Editing a nanobody against 5-carboxymethyl-2-hydroxymuconate Delta-isomerase

The target is 5-carboxymethyl-2-hydroxymuconate Delta-isomerase from Betaproteobacteria: MPHLIVEYSENLTQFDPSACLAAANVALVASGHFEEVDVKSRAHCISTFRIGEQPNGRAFVAARLFILSGRSLQIKQDLSLRILQTLQEQVPSGTGMATQISVEVVDIDRGCYAKVVVEG

The starting nanobody, numbered sequentially along its chain, is: QVQLQESGGGLVQAGGSLRLSCAASGSTDGIRLTGWYRQAPGKQRELLASIMNWGHAAYADSVKDRFTISRDNAKNTVYLQINSLKPEDTAVYYCNSVVLQPNGDYKFYWGQGTQVTVSS

The two are predicted to dock like this:
């Protein structure tokens, strides 16, 4: 843990998901809440989507950060806002595309989490 | 609405120090996270340090030994102390605040920047 999953609408043609994940991992490490090597992130381009009732001119970037349970609300808010700040910097502005950016921090049960490291 | 005003920049000799100020005015109750960024000519803007309204700070690795972010809630001001300055620190320094809106969304506000120039 943690895992960051970023979903973005396909119509964000100038969005660079690889650069976004690199910046998000830097922000998560700088937060001081995680070991550097444990921060894992990925992005999914979403080709089938709708925002409200209009077919065009609207986009989204939606992130979910999965963490082990037990952190305070203040820490979870810190993580969500730092990720939001990163995403906002990575989404091009002035393109005519109205983009909604959201971040969720999702607790997972520590008692049900299993991990092993396989040596390289 | 939030307005941010940076101050404290200027010309300084290598090895010197400056204290930058980011004074917030307007509807400041919603400020949750404030960051200091810099942008050198021909480079991308980079996040240096950020601080939550309750005091938790985070730093980029490149500056964590030399820069300190702090806040004075009574003055609605966030400071960046920049020590042991090098010519490579020459840039325009910006502050940015992430502000909770009445509808529950966040909005980002930028200052206009303050120039820091470090001579060898």
């Amino acid at each position: 843990m943690p895992h960051l999953i970023v979903e973005y609408s396909e119509n964000l043609t100038q969005f660079d998901p690889s650069a976004c994940l690199a910046a998000a991992n830097v922000a998560l490490v700088a937060s001081g809440h995680f070991e550097e090597v444990d921060v894992k992130s990925r992005a999914h381009c979403i080709s089938t989507f709708r925002i409200g009732e209009q077919p065009n001119g609207r986009a989204f970037v939606a992130a979910r950060l999965f963490i082990l349970s037990g952190r305070s609300l203040q820490i979870k808010q810190d993580l969500s806002l730092r990720i939001l700040q990163t995403l906002q910097e990575q989404v091009p502005s002035g393109t005519g595309m109205a983009t909604q950016i959201s971040v969720e921090v999702v607790d997972i049960d520590r008692g049900c989490y299993a991990k092993v490291v396989v040596e390289g | 609405q939030v307005q941010l005003q940076e101050s404290g920049g200027g010309l300084v000799q290598a090895g010197g120090s400056l204290r930058l100020s980011c004074a917030a005015s307007g509807s400041t109750d919603g400020i949750r996270l404030t960051g200091w960024y810099r942008q050198a000519p021909g480079k991308q803007r980079e996040l240096l340090a950020s601080i939550m309204n309750w005091g938790h700070a985070a730093y980029a690795d490149s500056v964590k030994d030399r820069f300190t972010i702090s806040r004075d809630n009574a003055k609605n001001t966030v400071y960046l102390q920049i020590n042991s300055l090098k010519p490579e620190d020459t840039a325009v320094y910006y502050c940015n605040s992430v502000v909770l809106q009445p509808n529950g969304d966040y909005k980002f506000y930028w200052g206009q920047g303050t120039q820091v120039t470090v001579s060898s």

Every structure and binding effect described here is a computational prediction, not a measurement.

Binder Met52, in CDR2, rests against target Gln77, Asp78 and Leu81. Should Met52Ile be considered a gain-of-binding edit?

Result: No, it is predicted to lose binding. Ile52 keeps Asp78 and Leu81 but lets go of Gln77, suggesting that the shorter, branched chain fits this pose less well, despite added contacts from binder Leu33 and Trp54. The starting design remains the parent, the best design so far, on which each candidate is built.

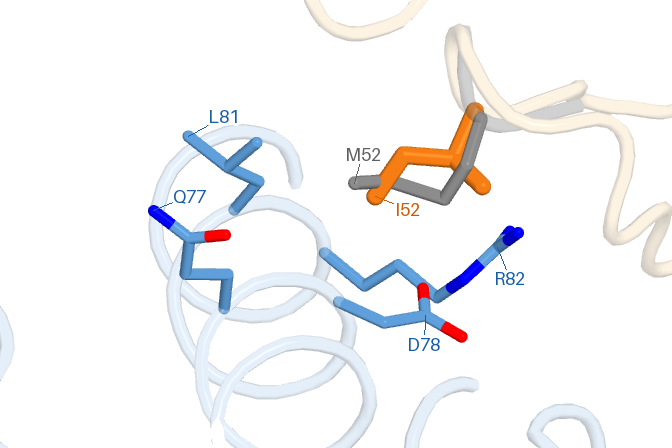
Met52Ile beside target Gln77, Asp78, Leu81 and Arg82, with the old side chain gray, the new one orange and target residues blue. Here and below, any dashes link polar atoms that lie close in one sampled model; the text counts only contacts that most of the models share.

In CDR3, binder Phe108 lies against target Leu84, Gln85 and Gln88. Does binding get worse or better with Phe108Leu?

Result: Worse, the prediction says. Leu108 no longer reaches Leu84, and binder Tyr37 loses its hydrogen bond to target Glu89. The broad ring probably covers this stretch of helix better.

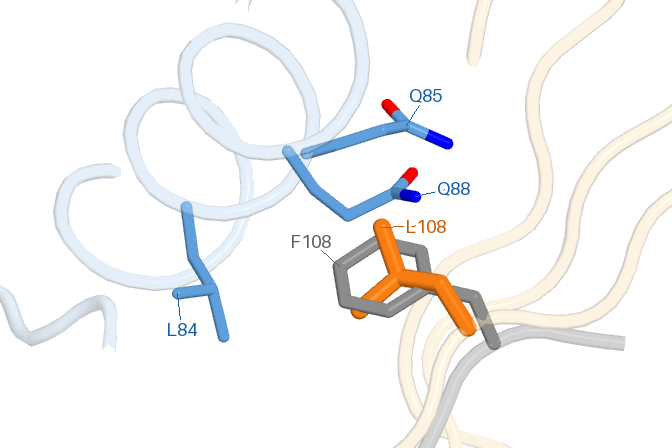
Phe108Leu with target Leu84, Gln85 and Gln88.

Binder Asn53, in CDR2, has no lasting contact with the target. Does Asn53Asp weaken or strengthen the association?

Result: It does neither in the model. Asp53 also finds no steady partner, which may be why the added charge matters little here. The edit is not kept.

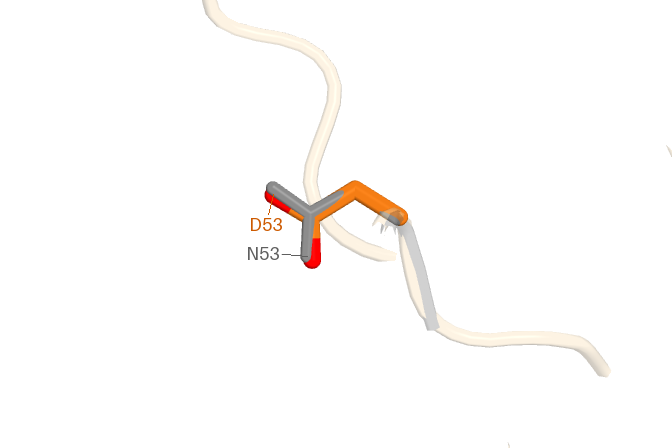
Asn53Asp, with no target residue near enough to draw.

Binder Tyr106, in CDR3, leans on target Leu81 and Leu84. Where does Tyr106Leu belong: stronger binder, weaker binder or no change?

Result: A far weaker binder, as computed. Leu106 touches the same leucines, so the contacts alone do not explain the drop. An aromatic face may cover them more fully.

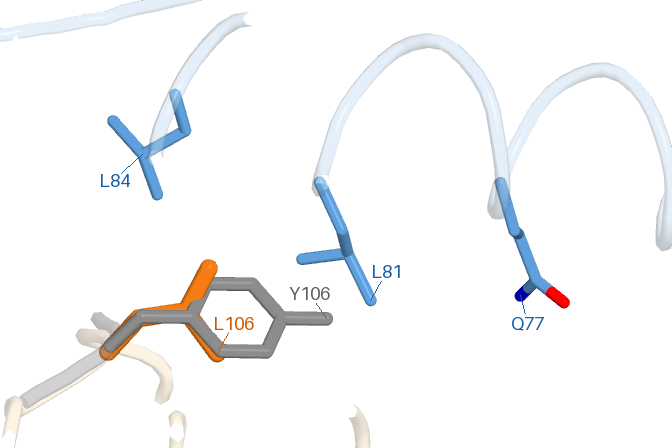
Tyr106Leu with target Gln77, Leu81 and Leu84.

In CDR1, binder Arg32 sits against target Leu81. How would you characterise the effect of Arg32Leu?

Result: Unfavourable: predicted binding suffers. Leu32 still meets Leu81, and the contacts offer no clear reason for the loss.

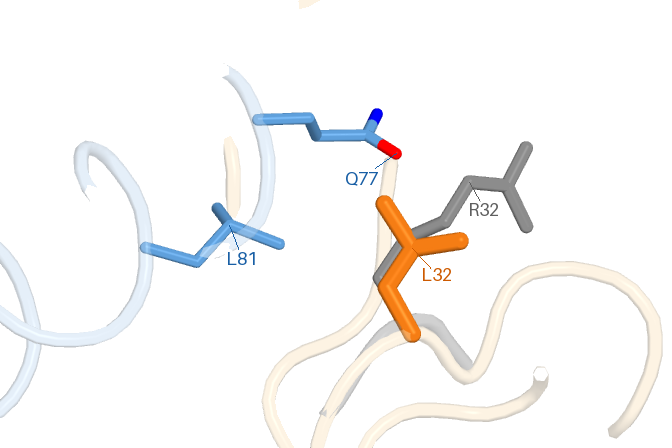
Arg32Leu with target Gln77 and Leu81.

Binder Leu33, also in CDR1, nestles against target Leu81 and Arg82. Should Leu33Tyr count as a gain-of-binding edit?

Result: No, it is predicted to lose binding heavily. The candidate cannot be placed reliably on the target, so there are no contacts from which to infer a cause.

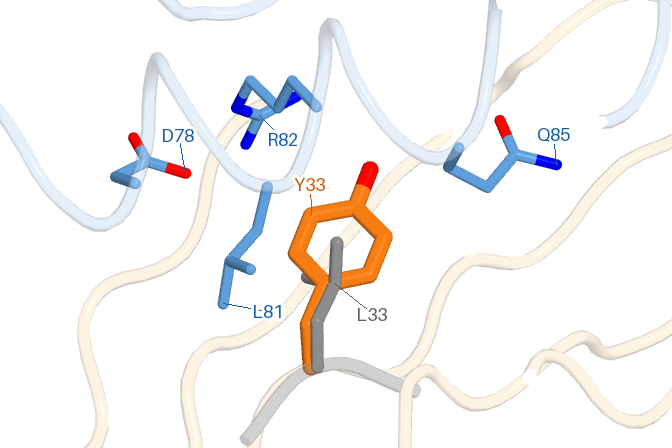
Leu33Tyr with target Asp78, Leu81, Arg82 and Gln85.

Binder Ser50, in CDR2, hydrogen-bonds to target Arg82. Can you tell whether binding gets worse or better with Ser50Phe?

Result: Much worse, by prediction, and no dependable pose emerges. Phenylalanine cannot replace the hydroxyl's hydrogen bond, and its ring probably crowds a small polar site.

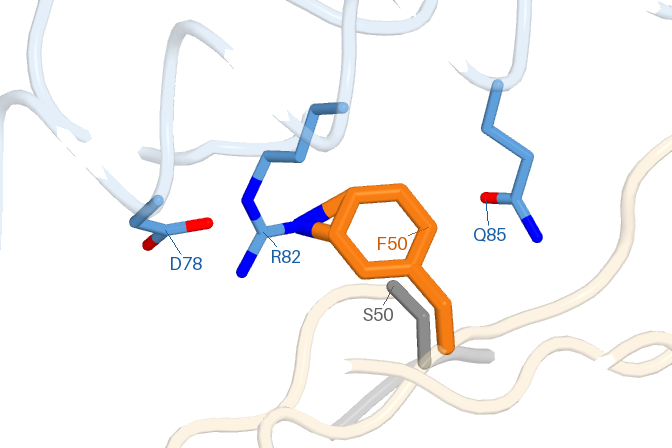
Ser50Phe with target Asp78, Arg82 and Gln85.

Binder Leu33 contacts target Leu81 and Arg82, Trp54 in CDR2 rests on target Gln74, and Val98 in CDR3 grazes target Leu81 and Gln85. Does Leu33Trp/Trp54Gly/Val98Ile weaken or strengthen the association?

Result: It strengthens the predicted association, and this candidate becomes the parent. The pose shifts. Trp33 lies against target Asp78, Leu81 and Arg82 and hydrogen-bonds to Asp78, Ile98 settles onto Leu81 and Gln85, and Gly54 hardly reaches Gln74. Binder Ser50 gains a hydrogen bond to Asp78, while binder Leu47 and His56 meet target Ala30 and Gln74, respectively. In exchange, binder Arg32 eases off Leu81 and binder Tyr37 leaves target Glu89.

Tryptophan offers both a broad surface and a hydrogen-bond donor, which plausibly suits a leucine beside an aspartate, but no single edit can be given the credit.

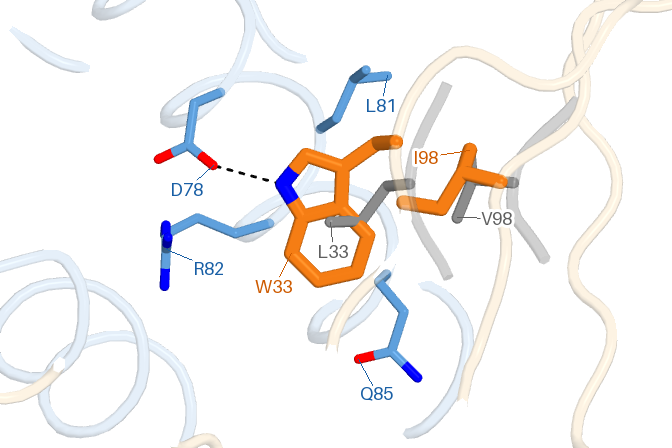
Leu33Trp and Val98Ile with target Asp78, Leu81, Arg82 and Gln85.

Binder Gly55, in CDR2, only brushes target Gln74. Which bin fits Gly55Tyr: stronger binder, weaker binder or no change?

Result: A much weaker binder in the model. Tyr55 finds no steady partner, binder Trp33 loses its packing with target Asp78 and Arg82, and binder Leu47 leaves target Ala30. Glycine may permit a loop shape that seats these other residues.

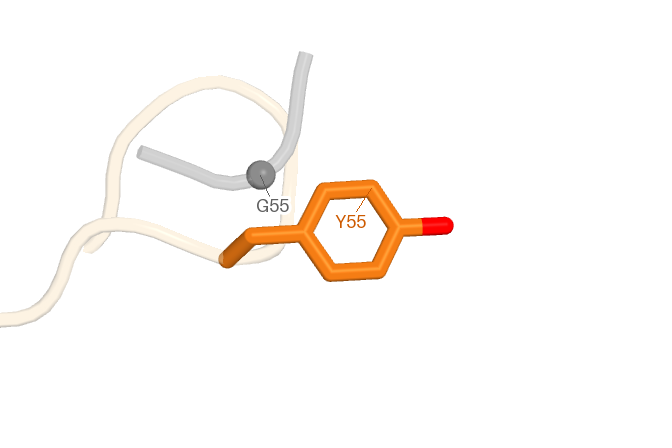
Gly55Tyr, with no target residue near enough to draw.

In the current parent, binder Asn53 still lacks a steady target contact. How would you characterise Asn53Asp in this setting?

Result: Favourable: computed binding improves, and the edit joins the parent. Asp53 makes no steady contact either, so the contacts leave the gain unexplained. An edit that was neutral in one parent can matter in another.

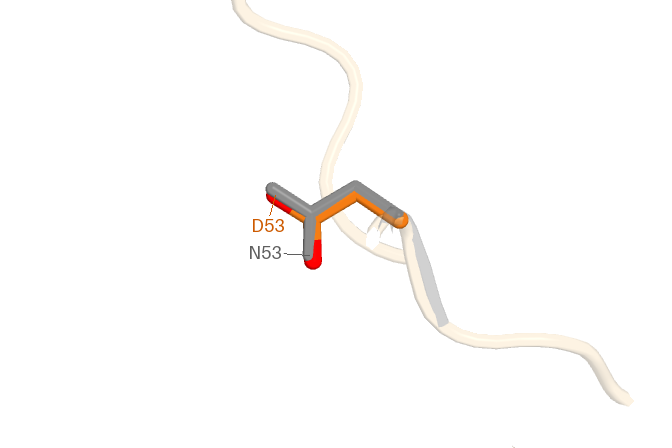
Asn53Asp, with no target residue within drawing range.

In CDR2, binder Ser50 hydrogen-bonds to target Asp78 and Arg82, and binder Tyr59 shares a backbone hydrogen bond with target Gly32. Asn96, in CDR3, skims target Gln85. Should Ser50Trp/Tyr59Trp/Asn96Leu be considered a gain-of-binding candidate?

Result: No, a large loss is predicted. All three new residues make only glancing contact, and binder Trp33 loses its hold on Asp78 and Arg82. Bulk at position 50 is a reasonable suspect given Ser50Phe, though the three effects cannot be separated.

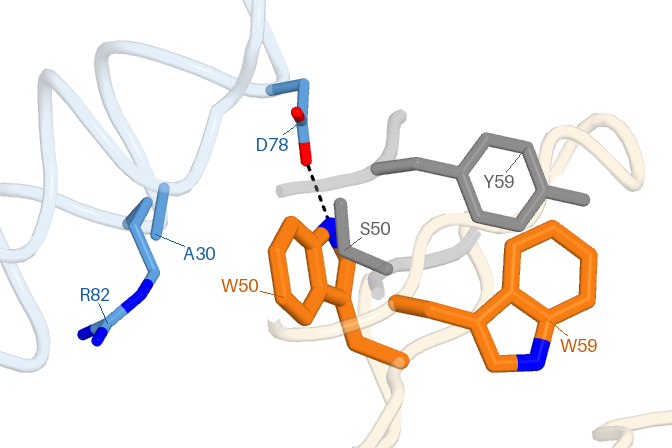
Ser50Trp and Tyr59Trp with target Ala30, Asp78 and Arg82.

Binder Met52 still lies along target Gln77, Asp78 and Leu81. Does binding get worse or better with Met52Ile in this parent?

Result: Better, the model says, and the edit is carried forward. Ile52 contacts target Gln74, Gln77 and Asp78, and binder Asp53 gains a hydrogen bond to Gln77. The same edit hurt the starting design, so the shifted pose and the neighbouring aspartate may be what let it fit.

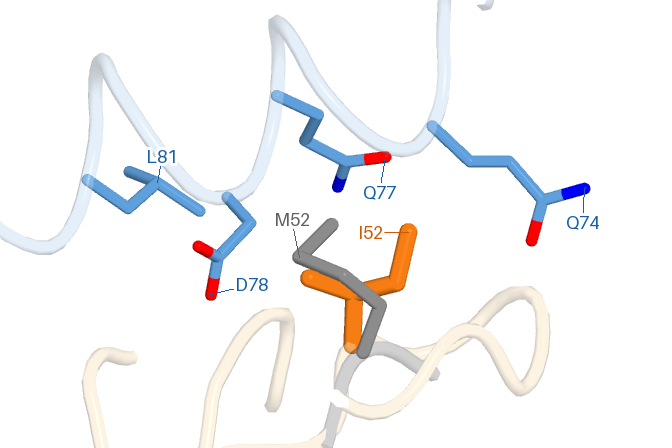
Met52Ile with target Gln74, Gln77, Asp78 and Leu81.

Binder Arg32 now grazes target Gln77 and Leu81, while binder Trp33 engages target Asp78, Leu81 and Arg82. His56, in CDR2, rests on target Gln74 and Ile75, with a backbone hydrogen bond to Gln74. Does Arg32Ser/Trp33His/His56Tyr weaken or strengthen the association?

Result: It greatly weakens the predicted association, leaving no trustworthy pose. Shrinking the ring at position 33 could contribute, but any of the edits may be responsible.

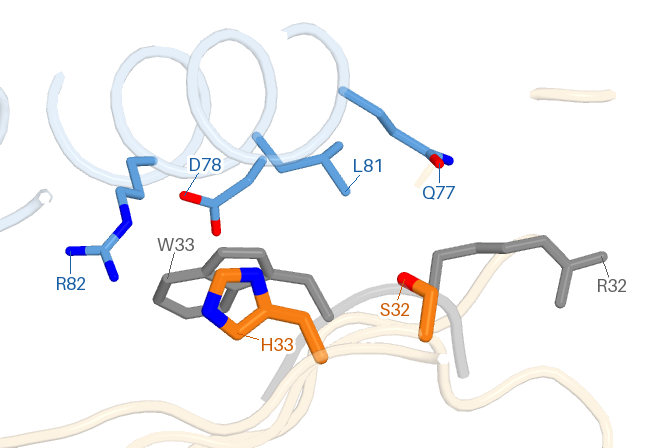
Arg32Ser and Trp33His with target Gln77, Asp78, Leu81 and Arg82.

Binder Asn96 makes only faint contact with target Gln85. Does Asn96His give a stronger binder, a weaker binder or no change?

Result: A far weaker binder, by prediction. His96 hydrogen-bonds to Gln85, but binder Arg45 loses a salt bridge to target Glu89, binder Leu47 leaves target Ala30, and binder Ser50 loses its bond to target Asp78. Making room for the ring seems to unsettle the wider interface.

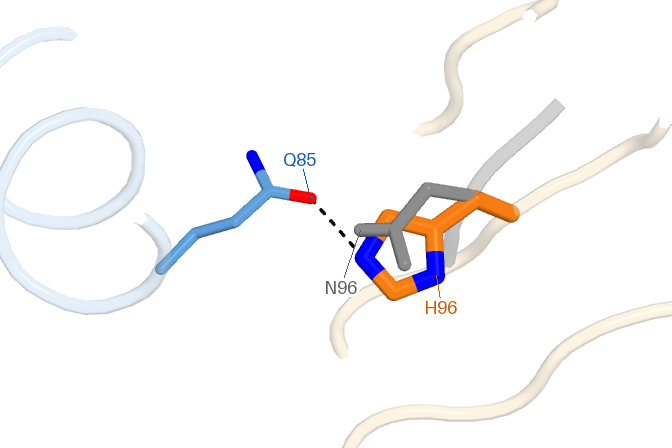
Asn96His with target Gln85.

Binder Gly54, in CDR2, scarcely meets target Gln74. What is the effect of Gly54Gln on binding?

Result: Neutral: modelled binding is about the same, and the parent keeps glycine. Gln54 rests against Gln74, but binder His56 loses its backbone hydrogen bond to that residue, so the changes may cancel.

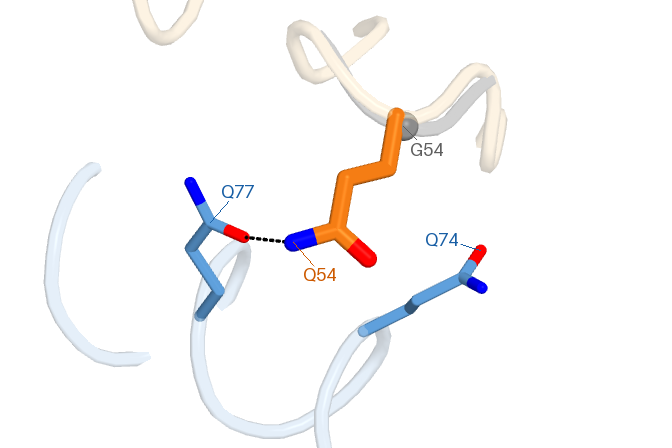
Gly54Gln with target Gln74 and Gln77.

The parent's Asn96 remains just within reach of target Gln85. Is Asn96Ile a gain-of-binding edit?

Result: No, it is expected to lose binding. Ile96 presses against Gln85, while binder Trp110, in the framework, loses its hydrogen bond to target Glu89. As with histidine, closer contact here appears to come at a cost elsewhere.

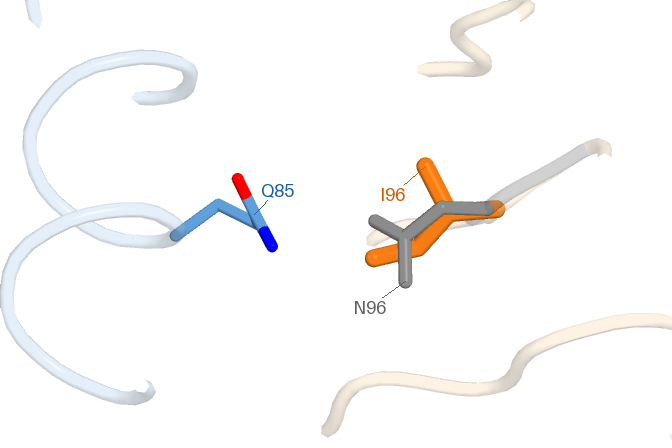
Asn96Ile with target Gln85.

Binder Ser50 hydrogen-bonds to both target Asp78 and Arg82. Can you tell whether binding gets worse or better with Ser50Lys?

Result: Far worse, as computed. Lys50 forms a salt bridge with Asp78 but brings its positive charge close to Arg82. Binder Trp33 loses Asp78 and binder Arg45 loses target Glu89, although binder Asn96 gains a hydrogen bond to target Gln85. A small hydroxyl that both donates and accepts hydrogen bonds probably suits this oppositely charged pair better than a long cation.

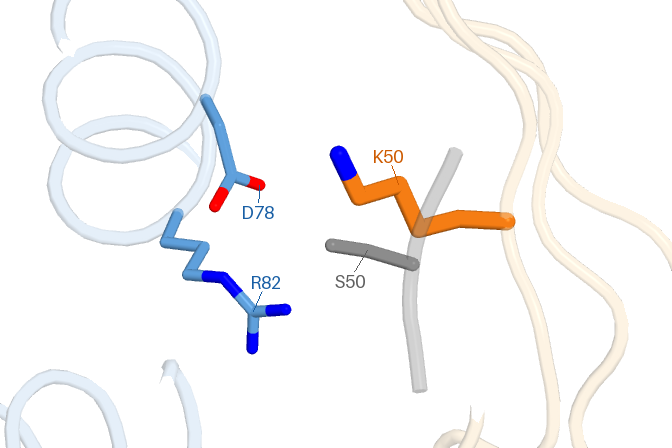
Ser50Lys with target Asp78 and Arg82.

Binder Ile98, in CDR3, fits against target Leu81 and Gln85. Does Ile98Met weaken or strengthen the association?

Result: It weakens it sharply in the model. Met98 keeps both partners and adds target Leu84, and binder Leu47 reaches target Arg82, so the contacts do not account for the loss. Flexible methionine may cost more to hold in place than isoleucine.

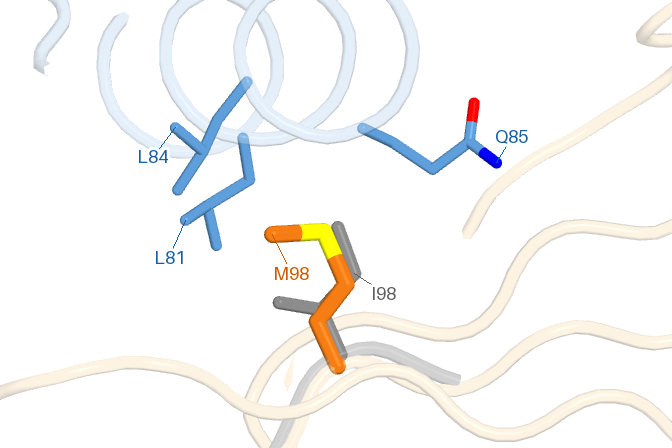
Ile98Met with target Leu81, Leu84 and Gln85.

Binder Ile52 sits among target Gln74, Gln77 and Asp78. Where does Ile52Asn belong: stronger binder, weaker binder or no change?

Result: A weaker binder, by prediction. Asn52 hydrogen-bonds to Gln74 and Gln77, and binder His56 picks up Asp78, but backbone hydrogen bonds vanish between His56 and Gln74 and between binder Tyr59 and target Gly32. The new polar bonds apparently do not repay those losses and the missing nonpolar packing.

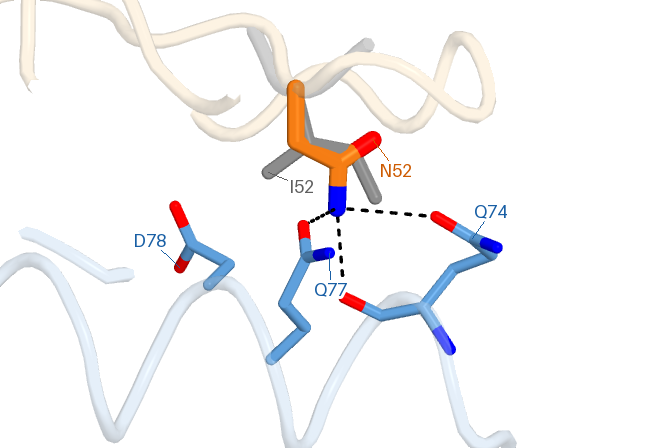
Ile52Asn with target Gln74, Gln77 and Asp78.

The best design overall carries Leu33Trp/Met52Ile/Asn53Asp/Trp54Gly/Val98Ile and is predicted to bind far better than the start, with a confidently modelled interface: QVQLQESGGGLVQAGGSLRLSCAASGSTDGIRWTGWYRQAPGKQRELLASIIDGGHAAYADSVKDRFTISRDNAKNTVYLQINSLKPEDTAVYYCNSIVLQPNGDYKFYWGQGTQVTVSS

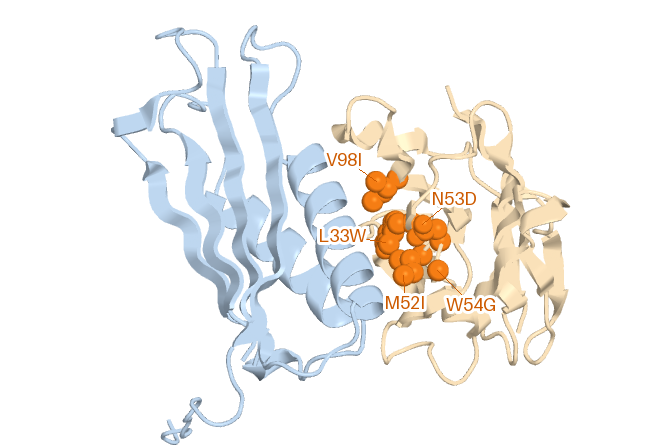
The final complex, with the target pale blue, the binder pale orange and side chains that differ from the start as orange spheres.

The predictions favour a binder that covers the target's helical face from Gln74 to Glu89. Around target Asp78 and Arg82, they favour binder Trp33, which arrived alongside Gly54 and Ile98, with a small polar Ser50. Across target Leu81, Leu84, Gln85 and Gln88, they favour branched Ile98 and aromatic Tyr106 and Phe108 in CDR3. Near target Gln74 and Gln77, binder His56 supplies contact, and nonpolar Ile52 and acidic Asp53 help, though only in the later parents. At the edges, binder Tyr37 bonds to target Gln85, binder Arg45 and Trp110 hold target Glu89, and binder Leu47, Tyr59 and Ala60 meet the patch at target Ala30 and Gly32.

On the binder, the predictions argue against bulk or positive charge at 50, tyrosine at 33 or 55, leucine at 32, 106 or 108, asparagine at 52, histidine or isoleucine at 96, and methionine at 98. They generally favour preserving the existing network of bonds over adding one local contact at its expense.